The target is a peptidase inhibitor family I36 protein from Streptomyces.

Target sequence: MALLPTPANAAASAWSCPVGDFCAYTGDNGAGSRCNWTGDDPDWTNGLIVCGWAAGTRVQSVFNNGTTGAPVSAYTATSYGGTKVFCLARGSQLNLSGVGTYLRSHTWDC

Starting nanobody, numbered sequentially along the chain: QVQLVESGGGLVQVGGSLRLSCVVSGSDFSIYYMGWYRQAPGKRREMVADISGSGNPYYAGSVKGRFTISRDNAKKTSYLQMNNVKPEDTGVYYCRLGRQGAYWGQGTQVTVSS

Predicted starting complex, target first:
């Protein structure tokens, strides 16, 4: 039913993020393609979690939907290198400035 | 309840070797990165090495070629083999489970004597 929370095209795209995860999106306001993580990841393009768009597409928004109170830091290079773009508190939803930024790693710590 | 217990720290001479261990209990292990960090007096804690659940390692430039991180998923244990140690390797070494939350060991002291 269109008023139920299950209409896939209307309600599900806004800041959808599994409880306990950090989420990154290719559009503003939690829109577009999403990648999400329950733990740290020193290389978004490698390992157990591979974010298929990360190498070619800028991040436009992020959401810390964690459950422990831990913040998230994200970085423009692998291995927590390059520029630390944000320290995102639990529960925060953030649109990155301008055209967004390529991100390649994050840790659940600032 | 998640616990991380480091062991193997101590005094080591310049150019020597030391192996650190970190045993994790109370958590899934194989799906998370394991990290080793260190903190020297007056400095911020810095990443030394990280290793994926499948065994892919990452190193800080200052230790690459000298230190080796490994893990044994069956034992929920991570290891840091420190070779050719230098005075600047002195510090408290912490393991980290790369899971959401504050999952650190209590630290183990490594002191490199000349």

All structures and binding effects here are model predictions, so experiments might tell a different story.

Round 1. Binder G98, in CDR3, makes a backbone-to-backbone hydrogen bond with target D40. What happens to predicted affinity when G98S is introduced?

Result: Predicted affinity falls, and the starting design remains the baseline. The variant has no reliable placement on the target, leaving the cause unclear.

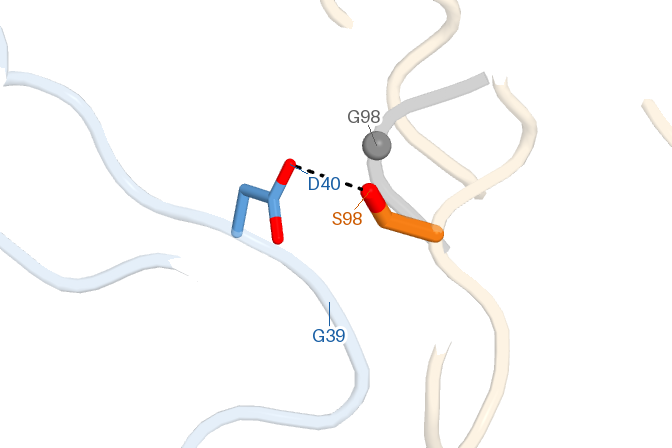
G98S beside target G39 and D40, with the old side chain gray, the new one orange and target residues blue. Here and below, any dashes link polar atoms that lie close in one sampled model; the text counts only contacts that most of the models share.

Round 2. Binder G101, in CDR3, grazes target T68, A70 and W108. Is G101Q a predicted upgrade?

Result: No, a large downgrade, and it is dropped. The complex is too uncertain to show why glutamine fares poorly in this version of the loop.

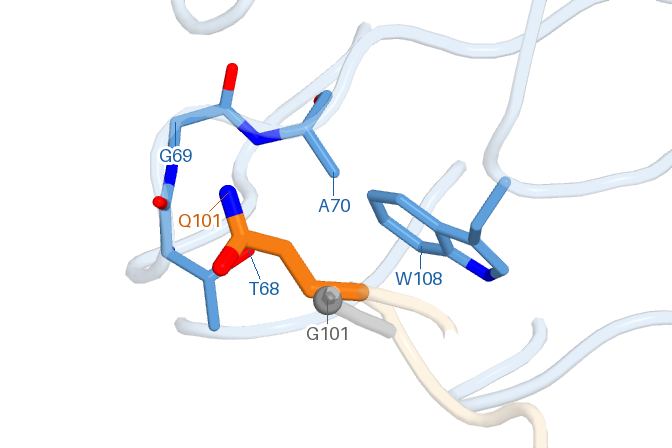
G101Q near target T68, A70 and W108.

Round 3. Binder D50, in CDR2, hydrogen-bonds to target Y80. In CDR3, G98 bonds to target D40, R99 brushes T38, G39, D40 and W108, and Q100 hydrogen-bonds to G20, T38, T67 and T68. Label the D50Y, G98H, R99N, Q100L variant as a predicted gain, loss or neutral change.

Result: A large loss, with no dependable binding geometry, so the baseline stands. Leucine cannot make glutamine's side-chain hydrogen bonds, but no single substitution can be blamed.

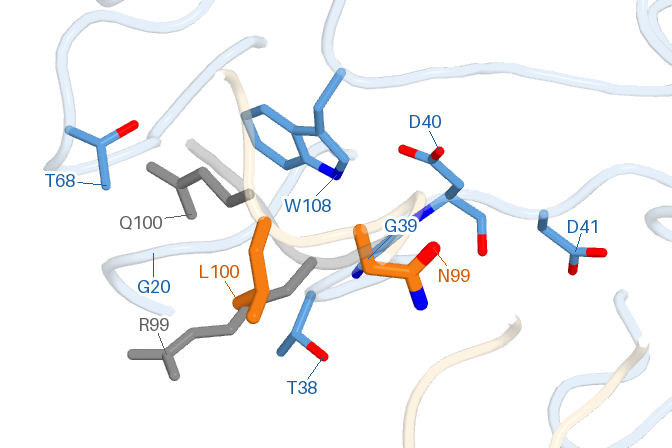
Q100L and R99N near target G20, T38, D40 and W108.

Round 4. The same binder residues change, starting from the same contacts. Classify the D50H, G98S, R99Y, Q100R variant as predicted to be affinity-enhancing, affinity-reducing or neutral.

Result: Strongly affinity-enhancing in the model, and it becomes the baseline. H50 rests against target D40 and P42, S98 hydrogen-bonds to the D40 backbone, and Y99 lies against T38. R100 forms a salt bridge with target D21, while binder R96 gains one with D109. Better charge matching with this acidic surface may help, though credit belongs to the set. G98S, unfavorable alone, is accommodated here.

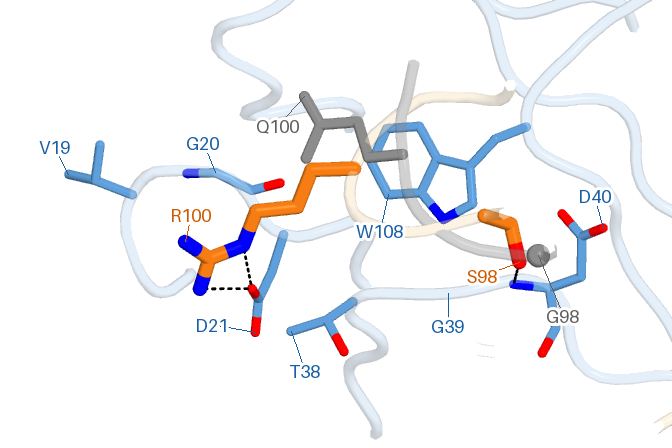
Q100R and G98S near target D21, T38, D40 and W108.

Round 5. Binder M34, in CDR1, has no lasting contact with the target. How does predicted affinity respond to M34V?

Result: Predicted affinity rises, and V34 joins the baseline. Valine makes no lasting contact either, so the interface offers no explanation. An effect on the nanobody's own packing is possible.

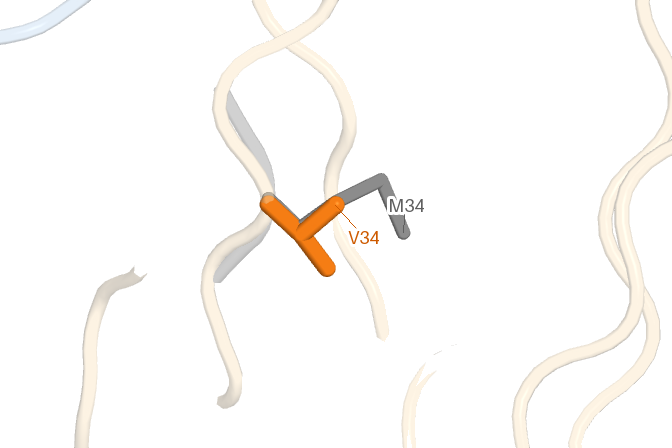
M34V, with no target residue close enough to draw.

Round 6. Binder S98 sits against target G39 and D40, while R100 pairs with D21 and leans on G20, T38 and W108. Is S98Y with R100K a predicted upgrade?

Result: No, a steep downgrade, and both are discarded. No trustworthy complex emerges. Lysine keeps the charge, but its different hydrogen bonding or tyrosine's bulk at 98 could be responsible.

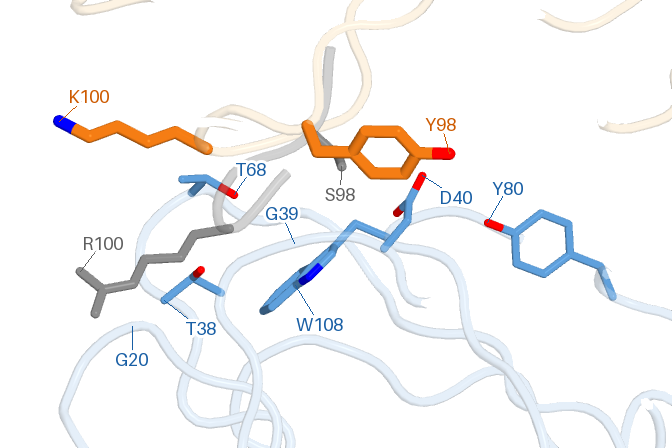
R100K and S98Y near target G20, T38, D40 and W108.

Round 7. Binder Y99 lies against target T38. Label Y99R as a gain, loss or neutral change for predicted binding.

Result: A loss, so Y99 stays. Arginine only skims target T38 and G39. The flat ring probably covers this spot better, and extra positive charge finds no acidic partner.

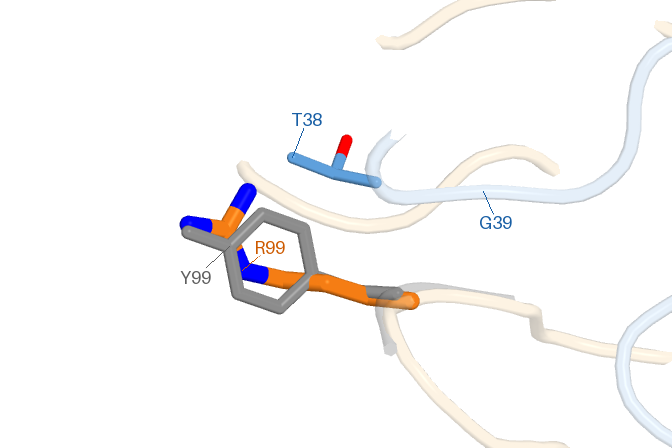
Y99R beside target T38 and G39.

Round 8. Binder R100 pairs with target D21, contacts G20 and W108, and hydrogen-bonds through its backbone to T38 and T68. Classify the expected effect of R100Y as affinity-enhancing, affinity-reducing or neutral.

Result: Strongly affinity-reducing in the model, and it is set aside. Tyrosine preserves the packing and backbone bonds and even hydrogen-bonds to target D21. Being uncharged, it cannot form the salt bridge, which likely matters.

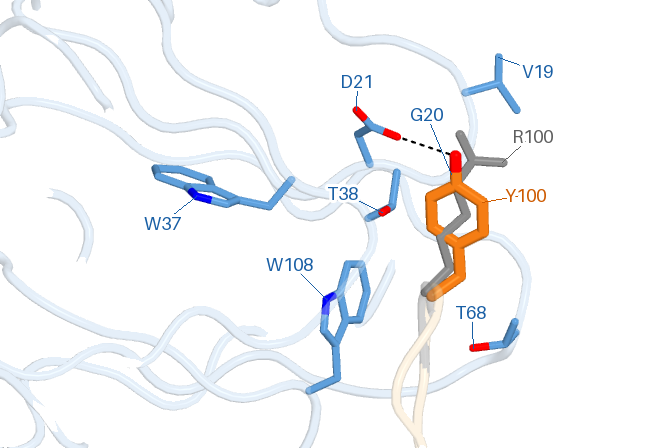
R100Y near target G20, D21, T38 and W108.

Round 9. Binder R100 again starts paired with target D21. What happens to predicted affinity with R100T?

Result: Predicted affinity falls, so R100 is retained. Threonine keeps the backbone bonds and hydrogen-bonds to target T67, but loses D21. This again points to charge, while the milder loss suggests a small residue fits more easily than a ring.

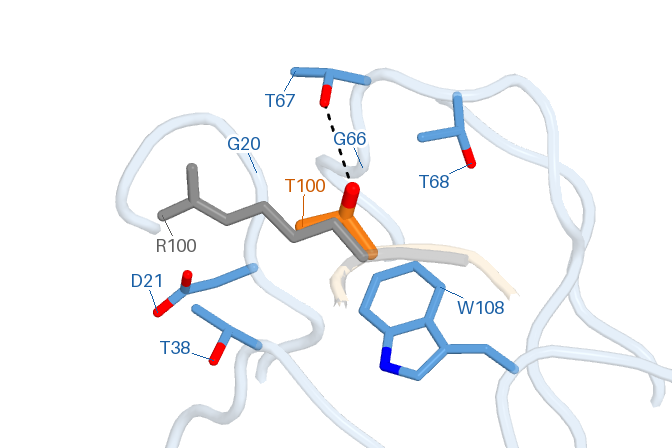
R100T near target D21, T38, T67 and T68.

Round 10. Binder H50 contacts target D40, P42 and L48, and R100 pairs with D21. Binder G101 grazes target T68, A70 and W108, and A102 grazes W108. Is H50D, R100E, G101P, A102S a predicted upgrade?

Result: No, a major downgrade with no convincing fit, and the baseline is unchanged. New negative charges facing target D40 and D21 could be repelled, though proline may also distort the loop.

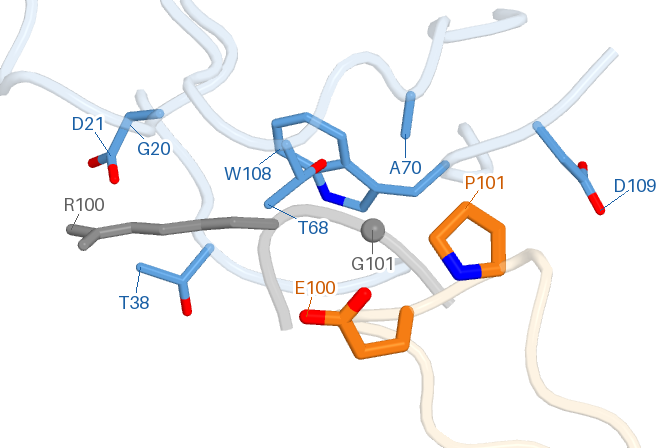
R100E and G101P near target D21, T68 and W108.

Round 11. Binder G101 still only brushes target T68, A70 and W108. Label G101Q on the present baseline as a predicted gain, loss or neutral change.

Result: A gain, and Q101 is carried forward. Glutamine settles against target T68, plausibly adding contact that glycine cannot supply. Since the same substitution was very unfavorable in round 2, its value appears to depend on the intervening changes.

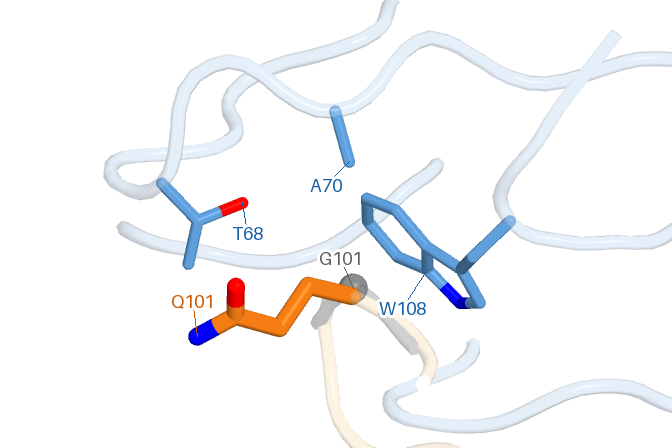
G101Q beside target T68, A70 and W108.

Round 12. Binder N56, in CDR2, touches target L48. Classify N56I as predicted to be affinity-enhancing, affinity-reducing or neutral.

Result: About neutral in the model, so N56 stays. Isoleucine meets target G47 and L48, and binder S52 also reaches L48. A nonpolar side chain suits a leucine neighbor, yet the added contact brings no clear benefit.

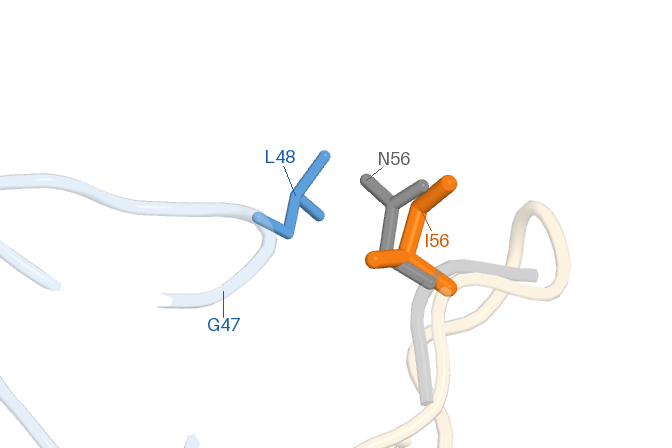
N56I beside target G47 and L48.

Round 13. Binder Q101 rests on target T68. What does Q101P do to predicted affinity?

Result: Predicted affinity falls sharply, and Q101 is kept. The nanobody shifts on the target: P101 contacts target T38, and binder Y58 leaves P42 and D43 for S79. Proline's constrained backbone may reshape CDR3 and displace the wider interface.

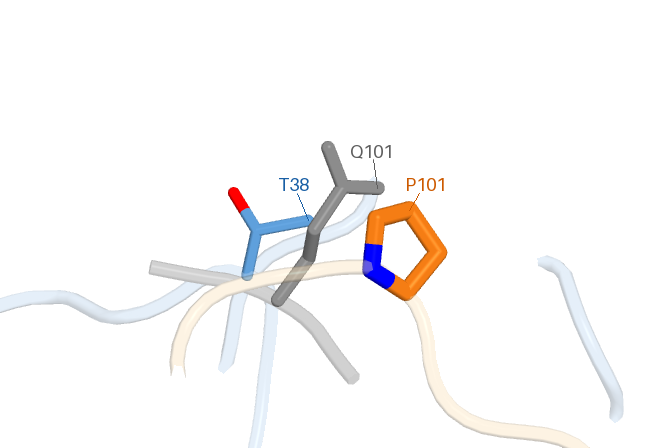
Q101P beside target T38.

Round 14. Binder Y58, in CDR2, lies against target P42, D43 and N46. In CDR3, R96 forms salt bridges with target D40 and D109, S98 bonds to D40, and Y99 covers T38. Is Y58E, R96L, S98V, Y99F a predicted upgrade?

Result: No, a severe downgrade, and none is kept. The placement is unreliable. Removing R96's charge and putting an acid near target D43 are plausible causes, but neither is tested alone.

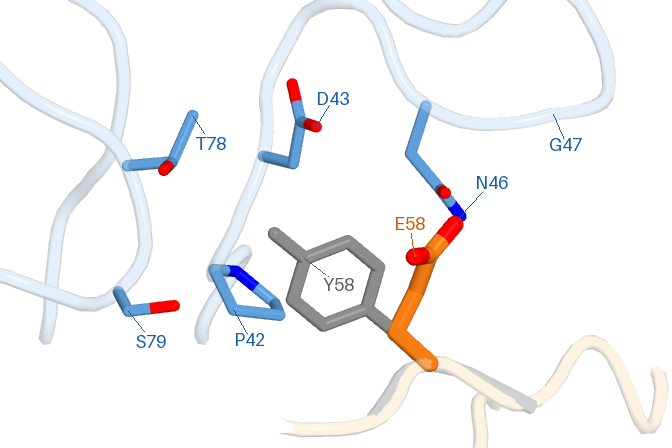
Y58E near target P42, D43 and N46.

Round 15. In CDR2, binder S54 makes no consistent contact, while N56 touches target L48. Label S54N with N56I as a predicted gain, loss or neutral change.

Result: A gain, and both enter the baseline. N54 brushes target L48, I56 and S52 nestle against it, and binder Y58 gains a hydrogen bond to target S79. Because N56I alone was neutral, S54N seems to tip the balance, perhaps by adjusting the loop, though it may need I56.

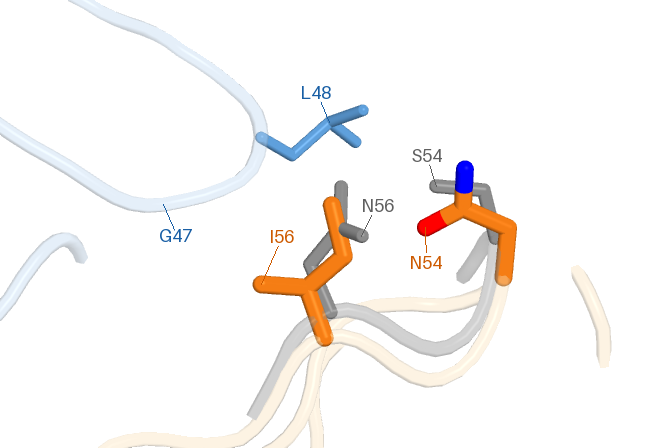
N56I and S54N beside target G47 and L48.

Round 16. Binder Y33, in CDR1, contacts target G39 and L48, I56 contacts G47 and L48, R100 pairs with D21, and A102 skims W108. Classify the expected effect of Y33F, I56N, R100E, A102S as affinity-enhancing, affinity-reducing or neutral.

Result: Strongly affinity-reducing in the model, so the baseline holds. No credible complex is found. Charge reversal opposite target D21 is a likely contributor, but the other substitutions may share the blame.

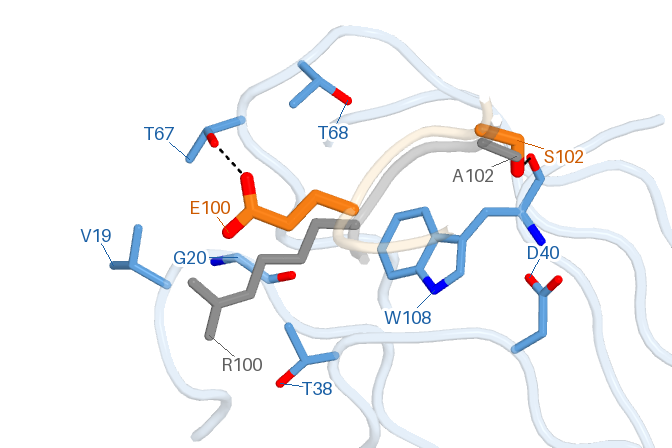
R100E and A102S near target T38, T68 and W108.

The best design comes from round 15 and carries M34V, D50H, S54N, N56I, G98S, R99Y, Q100R and G101Q. It has a confidently modelled interface and is predicted to bind far better than the start.

Final sequence: QVQLVESGGGLVQVGGSLRLSCVVSGSDFSIYYVGWYRQAPGKRREMVAHISGNGIPYYAGSVKGRFTISRDNAKKTSYLQMNNVKPEDTGVYYCRLSYRQAYWGQGTQVTVSS

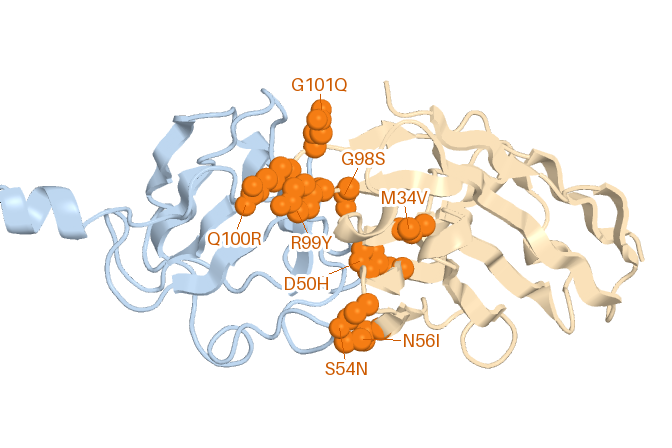
The final complex, with the target pale blue, the binder pale orange and side chains that differ from the start as orange spheres.

For this target, the predictions favor a CDR3 with well-placed positive charges: R100 facing target D21, and R96 facing D40 and D109. They also favor an aromatic ring at binder 99 over target T38 and, in this loop, a small serine at 98 beside D40 and glutamine at 101 against T68.

Elsewhere, the favored design sets binder H50 against target D40 and P42, gathers Y33, S52 and I56 around L48, and lays Y58 across P42 and D43. Its framework residues Y37 and M47 meet target Y80. V34 and the N54 and I56 pair help with little or no added contact of their own.

The predictions argue against replacing R100, arginine at 99 and proline at 101. Acids introduced at 50, 58 or 100 and bulky rings at 98 also look risky, though they appear only in combinations.